Researcher: The target is a DUF3104 domain-containing protein from Euhalothece natronophila, possibly one domain of a longer chain. The binder is an antibody Fv, with heavy chain HC and light chain LC, each numbered sequentially along the sequence shown.
Target: MSDENHTVFYGLRTEPDTDSPMQVAMVVNMGGDPLTVTLGDWLQLDLEEWEIAIASPGVTIEDLHAFELSDSQGVLLKPKKQ
Starting Fv: VH: QVQLQQSGADLVRPGASVKLSCTASGFIFFGLNIHWVKQRPEQGLEWIGRINLYRGTAKYAPKFQDKATLTADTSSNTAYLQLSSLTSEDTAVYYCGRITSKISWGQGTTLTVSS VL: DIVMTQSQKLMSTSVGDRVSITCKASQIVGKRLAWYQQKPGQSPKPLIYLASLRDTGVPDRFTGSGSGTDFTLTINNVQSDDLADYFCLQLLDYPYTFGAGTKLELK

Backbone model:
């Protein structure tokens, strides 16, 4: 996946699996400064259909469409189950 | 990367029904929602509802619950907006669209209801 | 339903001016606010999303600000091409709802 800032890693991953229904999206801020994350924009996700799977300690997300990550924080998203 | 192609303009009589289509192409992730909006001349947009292309589940604005029916054909990645009991108030341009953090619309379909 | 109010229906301006168009939501919508531009007989053109981010191709003289319930679209150095209707909309909760618009005209 393309990276708008070389110190921030974000992307979408499909697990290799014969019935591979699971995709994950992630973002990690390694850029030193706080970052406003607009992952729905960056990866063109329908965030209504996604939920947080894992978040670094101290991450506060009031709106999944735009939230702040401090240095060394990350978030992993997964599709909601039906 | 998702692109939306809408069906062509239509002219119908009052009382009839019409079915407008919106086909998604490009890379499609699980859970793609297609939104529909109505625009009458010199007015802003009105949100009709949205449908999930994968699940086939729809949500509607209350104003449109008795007017609109949203359906999907997953095999062709096509969403449909059916409008029933047409009146002159249904004359409008109808857009399908993707709303993520951004809004992106298809090219629009003009519907004219004329007696 | 969340009511979106644009208190100014008409604003007169001159080329080169700075204008500010306001929008107020009846409930907190955070940053889930967008702006679009529309000229008579033309398709709507998205301008701003997430309250302050410019859509692709939108000049930097357009800026969005605010969060919560009070939002402003500011046009710096107004050009004749900017004379149009401007609408806000909230994208927080269904049904998505729209302001009634503000017309920007010369003089």
Where does it sit?

Modeller: On a face built from strands, a short helix around the target's Leu39 to Asp41, and the loop from Gln44 to Glu49. Asp41, Asp46, Glu48 and Glu49 make it strongly acidic, with Tyr10, Leu45, Trp50 and Pro79 as greasier ground. All of this is computed: nobody has made or tested any of these binders, and each effect on binding is a prediction.

Researcher: The first trial combines three HC substitutions, p.Gly31Ala in CDR-H1 with p.Thr100Arg and p.Ser101Gly in CDR-H3. How does it fare?

Modeller: It gives a large predicted loss, so the starting design stays the template. There, HC Thr100 packs against the target's Leu45 and Asp46, while HC Gly31 and HC Ser101 make only slight contact. With the substitutions, the model cannot place any of the three reliably. A long, charged arginine may suit Thr100's spot poorly, but the trial doesn't separate the three.

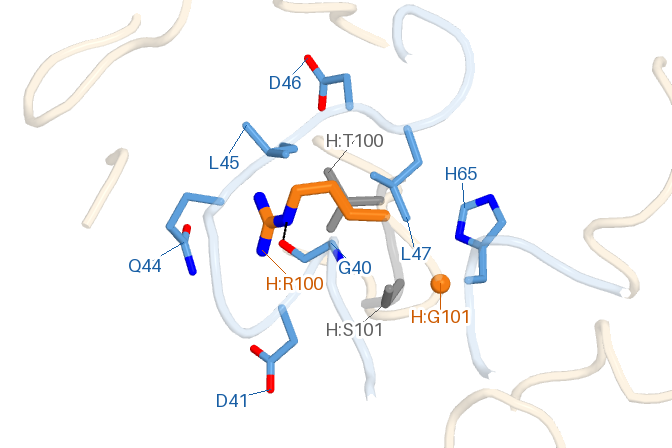
HC p.Thr100Arg and p.Ser101Gly are shown with the old side chains gray, the new ones orange and the target's residues, including Asp41, Leu45 and His65, blue. Dashes in these pictures mark polar contacts in a single prediction; a bond that most other predictions lack is treated as absent in the text.

Researcher: Next is HC p.Ile99Tyr alone, also in CDR-H3.

Modeller: A predicted gain, and it becomes the template. HC Ile99 only grazes the target's Asp46, whereas HC Tyr99 packs on His65. Nearby, HC Phe29 shifts from Leu12 to Tyr10, and HC Asn33 now packs on Asp46, though HC Arg98 loses a hydrogen bond to the backbone of Gln44. The likely reason is that a large aromatic side chain offers more contact surface than isoleucine.

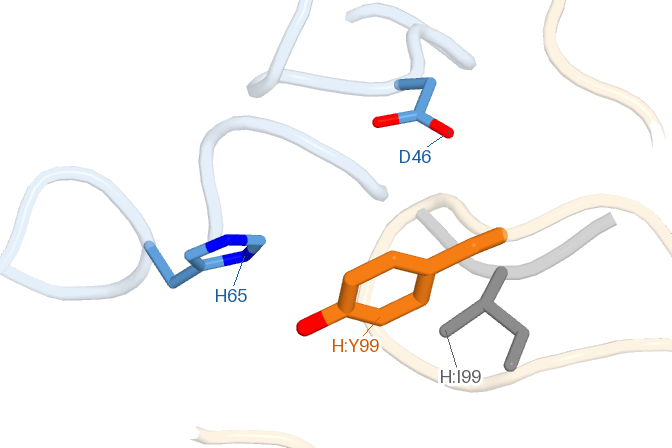
This close-up shows HC p.Ile99Tyr with the target's Asp46 and His65.

Researcher: What about HC p.Phe29Met in CDR-H1, p.Arg55Ser in CDR-H2 and p.Ser101Asp in CDR-H3, together?

Modeller: Another predicted gain, carried forward as a set. HC Met29 keeps its predecessor's packing on the target's Tyr10, Gln23, Leu45 and Trp50. HC Ser55 touches nothing steadily, giving up arginine's salt bridge with Glu49. HC Asp101 changes most: its side chain hydrogen-bonds to His65 and to the backbone of Gly40 and Asp41, despite lying near Asp41's like charge. Those polar contacts may outweigh what Arg55 gave up, but no single substitution can claim the credit.

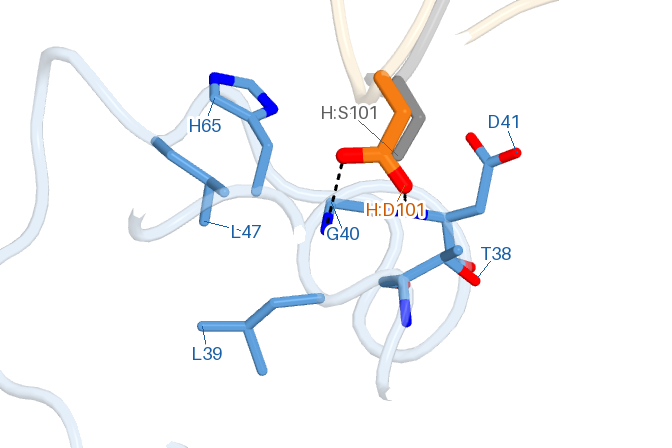
This close-up shows HC p.Ser101Asp with the target's Thr38, Gly40, Asp41 and His65 among the residues drawn.

Researcher: Now HC p.Thr100Asn alone.

Modeller: That is a large predicted loss, and the template stands. HC Thr100 packs on the target's Gly40, Asp41 and Gln44, hydrogen-bonds to Asp41, and makes a backbone hydrogen bond to His65. HC Asn100 has no dependable position in the model. Asparagine is more polar and lacks threonine's methyl group, which may make it a poorer packing partner here.

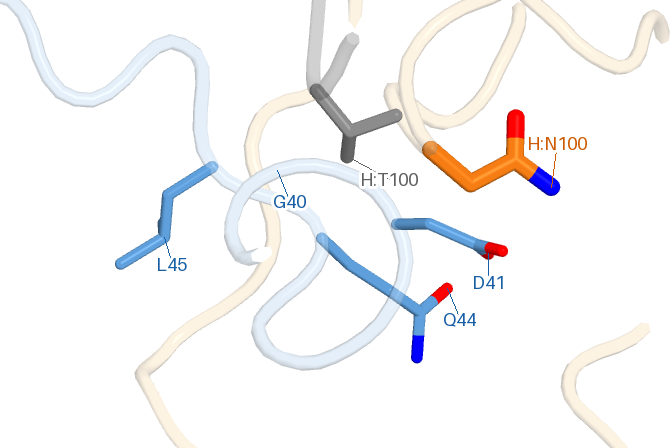
This close-up shows HC p.Thr100Asn with the target's Gly40, Asp41, Gln44 and Leu45.

Researcher: Suppose HC p.Thr100Asn comes with HC p.Ser55Arg, which restores the starting residue, and LC p.Lys31Asn in CDR-L1?

Modeller: The predicted loss is again large, and the template is unchanged. HC Arg55 regains its salt bridge with the target's Glu49, and LC Asn31 gains a hydrogen bond to Asp63. HC Asn100, however, now touches only Gln44, losing Gly40, Asp41 and the backbone bond to His65. HC Asp101 loses contacts too. Since p.Thr100Asn alone already costs a great deal, it probably weighs heavily here, and the new contacts don't rescue it.

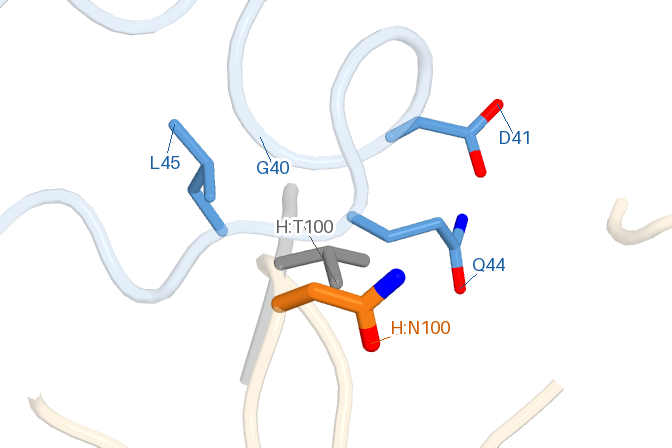
This close-up shows HC p.Thr100Asn, made alongside two other substitutions, with the target's Gly40, Asp41, Gln44 and Leu45.

Researcher: Turning to CDR-H2, what does HC p.Arg50Tyr do?

Modeller: It brings a predicted loss, so it isn't kept. HC Arg50 forms salt bridges with the target's Glu48 and Glu49; HC Tyr50 merely comes near Glu49. HC Phe30 also loses its packing on Pro79 and its backbone hydrogen bonds to Gln23 and Trp50. The simplest reading is that tyrosine has no positive charge to offer two glutamates.

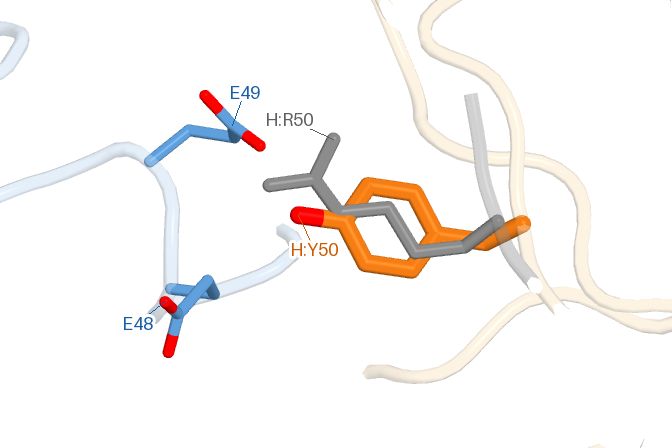
This close-up shows HC p.Arg50Tyr with the target's Glu48 and Glu49.

Researcher: The next trial joins HC p.Phe30Pro in CDR-H1 to two LC substitutions, p.Tyr49Leu in the framework and p.Leu53Phe in CDR-L2.

Modeller: Together they yield a predicted gain and form the new template. HC Pro30 packs on the target's Gln23, Trp50 and Pro79, where phenylalanine packed on Pro79 alone. LC Leu49 still packs on Asp41 but loses tyrosine's hydrogen bond to it. LC Phe53 packs on Thr36 and Thr38, which leucine hardly reached. HC Asn33 and HC Asn52 each lose a hydrogen bond to a glutamate. Added nonpolar contact may explain the balance, but the trial leaves the three shares unknown.

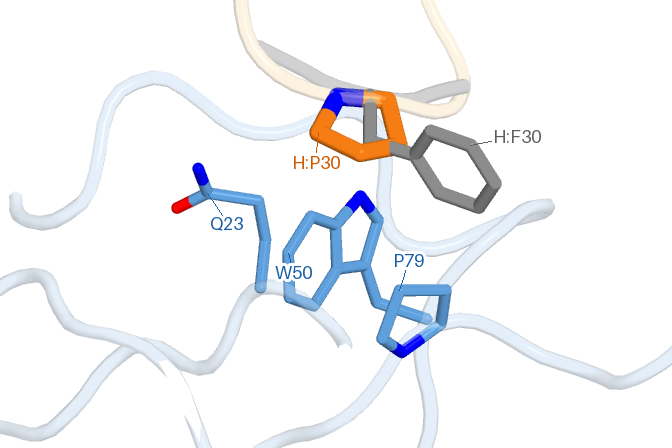
This close-up shows HC p.Phe30Pro with the target's Gln23, Trp50 and Pro79.

Researcher: Does HC p.Thr100Asn behave differently on this new template?

Modeller: It is still a predicted loss, though not as large as before, and the template stays. The contacts don't explain it: threonine and asparagine both pack on the target's Gln44 and Leu45. Asparagine's greater polarity may suit Leu45 less well, but that is only a guess from its chemistry.

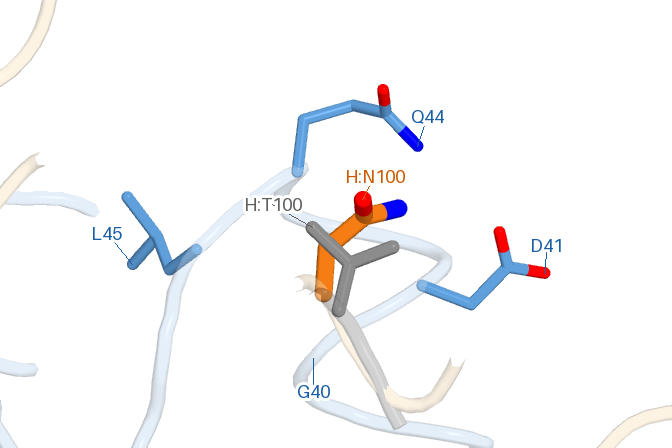
This close-up shows HC p.Thr100Asn on the later template, with the target's Gly40, Asp41, Gln44 and Leu45.

Researcher: And LC p.Tyr96Phe, in CDR-L3?

Modeller: There is no predicted change worth the name, and the template is retained. Neither side chain touches the target steadily, so removing the hydroxyl probably takes nothing from the interface directly. HC Tyr99 does lose its packing on the target's Asp46, apparently at little cost.

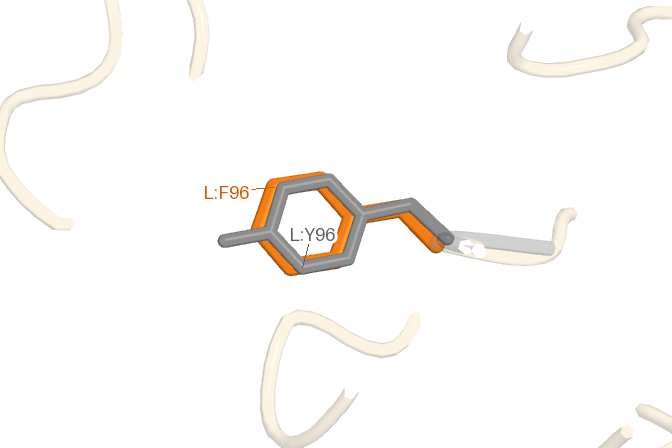
This close-up shows LC p.Tyr96Phe, with no target residue close enough to be drawn.

Researcher: LC p.Lys31Asn appeared earlier in a group. What happens when it is made alone?

Modeller: The prediction is essentially level, and the template remains. LC Lys31 has no steady contact, while LC Asn31 hydrogen-bonds to the target's Asp63. Losing lysine's positive charge near an acidic residue may offset that bond. The substitution looks neutral, so it is an unlikely culprit in the earlier group.

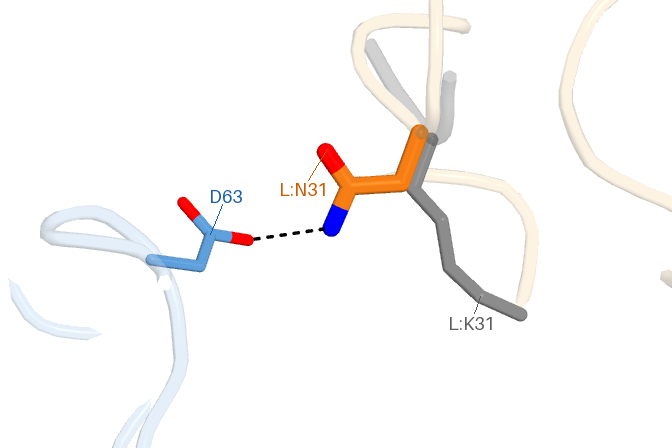
This close-up shows LC p.Lys31Asn with the target's Asp63.

Researcher: Now three in HC: p.Pro30Gln and p.Gly31Tyr in CDR-H1, with p.Thr100Leu in CDR-H3.

Modeller: A large predicted loss follows, and none is kept. HC Gln30 holds on to the target's Gln23 but drops Trp50 and Pro79. HC Tyr31 gains packing on Glu49 and Pro79, and HC Leu100 packs on Gln44 and Leu45 just as threonine does. Polar glutamine may suit Trp50 and Pro79 less than proline, though the blame can't be divided.

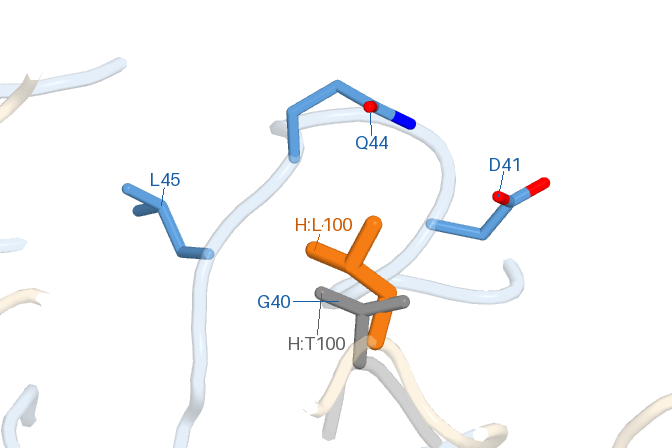
This close-up shows HC p.Thr100Leu with the target's Gly40, Asp41, Gln44 and Leu45.

Researcher: What if three positions return to their starting residues, through HC p.Pro30Phe, HC p.Tyr99Ile and LC p.Leu49Tyr?

Modeller: The result is a large predicted loss, and the template holds. HC Phe30 loses its contacts with the target's Trp50, and HC Ile99 no longer packs on Asp46. LC Tyr49 does recover its hydrogen bond to Asp41. Because tyrosine at HC 99 brought a gain by itself, losing that aromatic surface probably contributes; the other two shares stay open.

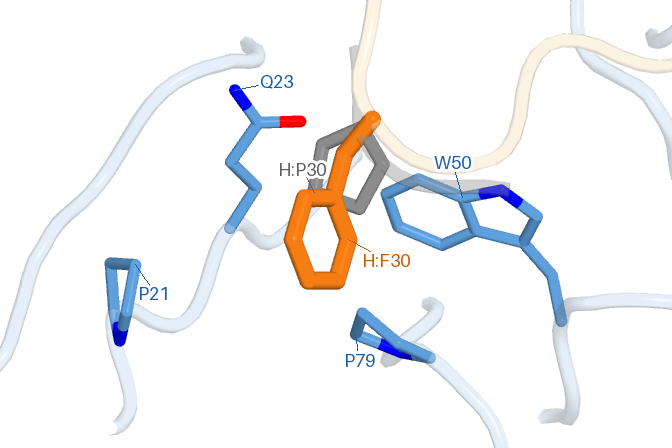
This close-up shows HC p.Pro30Phe with the target's Pro21, Gln23, Trp50 and Pro79.

Researcher: How about HC p.Arg50Lys, p.Thr100Leu and p.Lys102Arg, two of which keep a positive charge?

Modeller: Even so, the predicted loss is large and the template is unchanged. HC Arg50 bridges the target's Glu48 and Glu49, and HC Lys102 bridges Asp41, but the model finds no trustworthy placement for any of the replacements. Keeping the charge is evidently not enough in this combination. Lysine and arginine differ in size and shape, which may matter, as may leucine at HC 100.

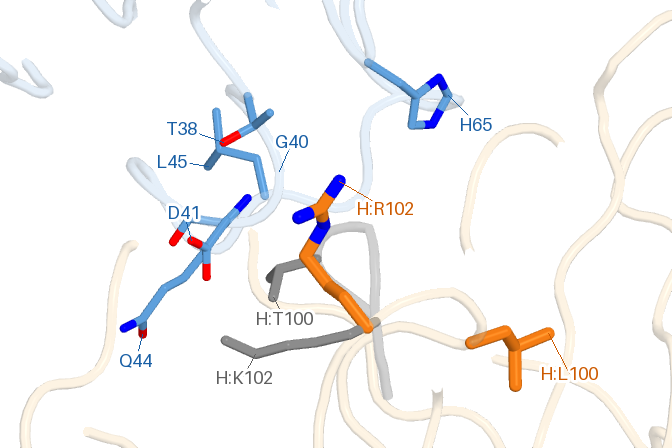
This close-up shows HC p.Lys102Arg and p.Thr100Leu with the target's Asp41, Gln44, Leu45 and His65 among the residues drawn.

Researcher: Then HC p.Asn52Gly in CDR-H2, with p.Arg98Ser and p.Asp101Asn in CDR-H3?

Modeller: Once more the predicted loss is large, and the template stays. HC Asn52 has little to lose, only a light touch on the target's Glu49. HC Arg98 hydrogen-bonds to Gln44, and HC Asp101 to His65 and the backbone of Gly40. All three new residues are left without a reliable position. Two charged side chains become neutral, a plausible cause that this trial cannot split.

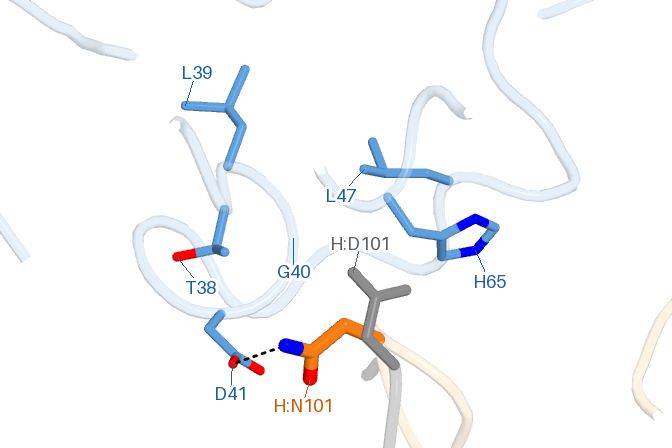
This close-up shows HC p.Asp101Asn with the target's Gly40, Asp41 and His65 among the residues drawn.

Researcher: Next come HC p.Thr100Ser, HC p.Asp101Arg and LC p.Phe53Ser.

Modeller: This too is a large predicted loss, with nothing carried forward. HC Thr100 packs on the target's Gln44 and Leu45, HC Asp101 holds Gly40 and His65, and LC Phe53 packs on Thr36 and Thr38. The model is unsure where any replacement goes. Reversing the charge at HC 101 and swapping an aromatic for a small polar residue at LC 53 may both hurt.

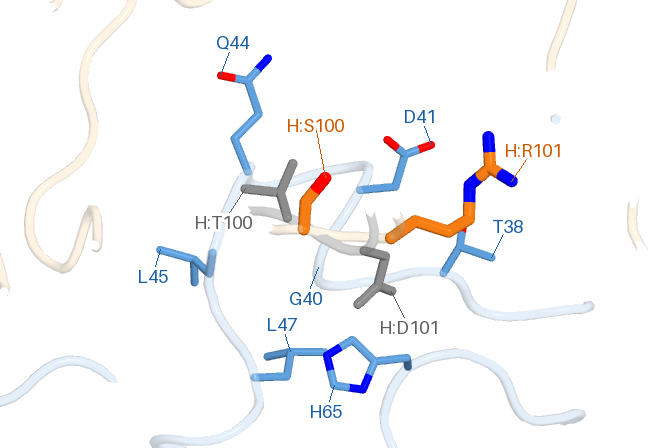
This close-up shows HC p.Asp101Arg and p.Thr100Ser with the target's Gly40, Gln44, Leu45 and His65 among the residues drawn.

Researcher: And HC p.His35Gln, p.Ser55Ile and p.Arg98Met, one from each heavy-chain CDR?

Modeller: The group takes a large predicted loss, and the template survives. HC Gln35 and HC Ile55 make the same faint contacts as their predecessors, with the target's Asp46 and Gln82. HC Met98 loses arginine's hydrogen bond to Gln44, and HC Pro30 and HC Tyr99 lose packing on Trp50 and Asp46. Methionine's lack of charge is a reasonable suspect, but not an isolated one.

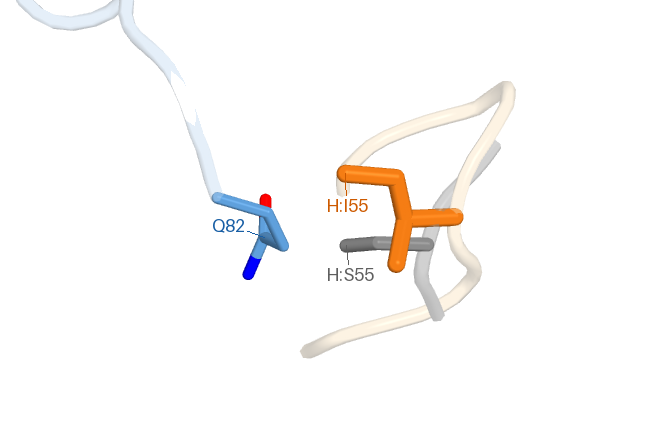
This close-up shows HC p.Ser55Ile with the target's Gln82.

Researcher: Does HC p.Arg98Leu alone settle that?

Modeller: It helps: this single substitution gives a large predicted loss, and the template is kept. HC Arg98's hydrogen bond to the target's Gln44 is gone, and HC Leu98 has no position the model trusts. A nonpolar side chain cannot replace arginine's charge and hydrogen bonding, which probably explains the result.

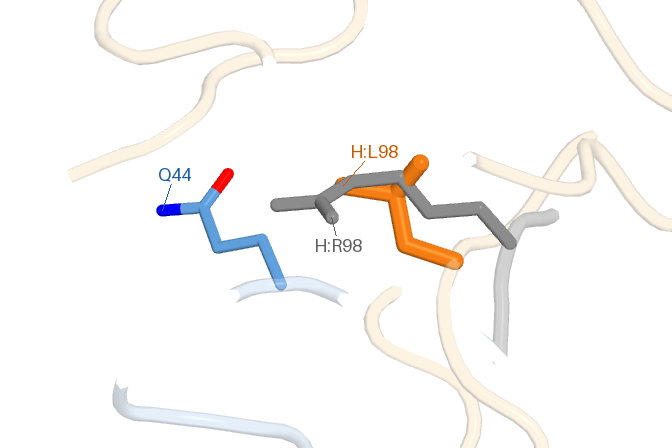
This close-up shows HC p.Arg98Leu with the target's Gln44.

Researcher: Which design is the overall best, then?

Modeller: The template set by HC p.Phe30Pro with LC p.Tyr49Leu and p.Leu53Phe, which also carries the earlier gains. It is predicted to be far better than the start, with moderate confidence in its modelled interface.
Best design: VH: QVQLQQSGADLVRPGASVKLSCTASGFIMPGLNIHWVKQRPEQGLEWIGRINLYSGTAKYAPKFQDKATLTADTSSNTAYLQLSSLTSEDTAVYYCGRYTDKISWGQGTTLTVSS VL: DIVMTQSQKLMSTSVGDRVSITCKASQIVGKRLAWYQQKPGQSPKPLILLASFRDTGVPDRFTGSGSGTDFTLTINNVQSDDLADYFCLQLLDYPYTFGAGTKLELK

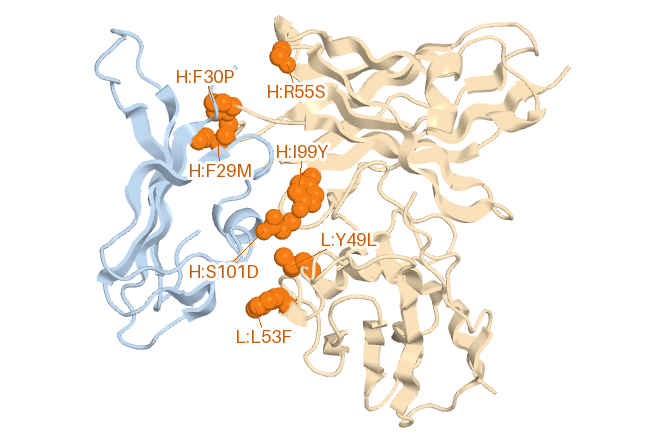
The whole final complex is shown with the target pale blue, the binder pale orange and the side chains that differ from the start as orange spheres.

Researcher: So what does this target want from a binder?

Modeller: The predictions favor positive charge facing the acidic loop. Arginine at HC 50 answers the target's Glu48 and Glu49, and tyrosine there is worse. HC Lys59 and HC Lys102 make similar bridges to Glu48 and Asp41, though HC 59 is never varied. Arginine at HC 98 deserves protection, since leucine alone is very costly. Yet more charge isn't always better: the best design does without arginine at HC 55.

In CDR-H3, HC 99 favors an aromatic tyrosine. HC 100 favors threonine: asparagine loses on its own, while arginine, leucine and serine appear only in losing groups. Aspartate at HC 101 arrives with a gain, and groups replacing it with asparagine or arginine lose, so it looks worth keeping without being proven alone.

For the greasier ground, the predictions favor methionine at HC 29, proline at HC 30 against Trp50 and Pro79, and phenylalanine at LC 53 against Thr36 and Thr38. Leucine at LC 49 belongs to the same winning group. Those four rest on combined substitutions, so their separate worth stays uncertain. LC 31 and LC 96 appear tolerant. What to avoid, above all, is removing the charge at HC 50 or HC 98, or disturbing HC Thr100.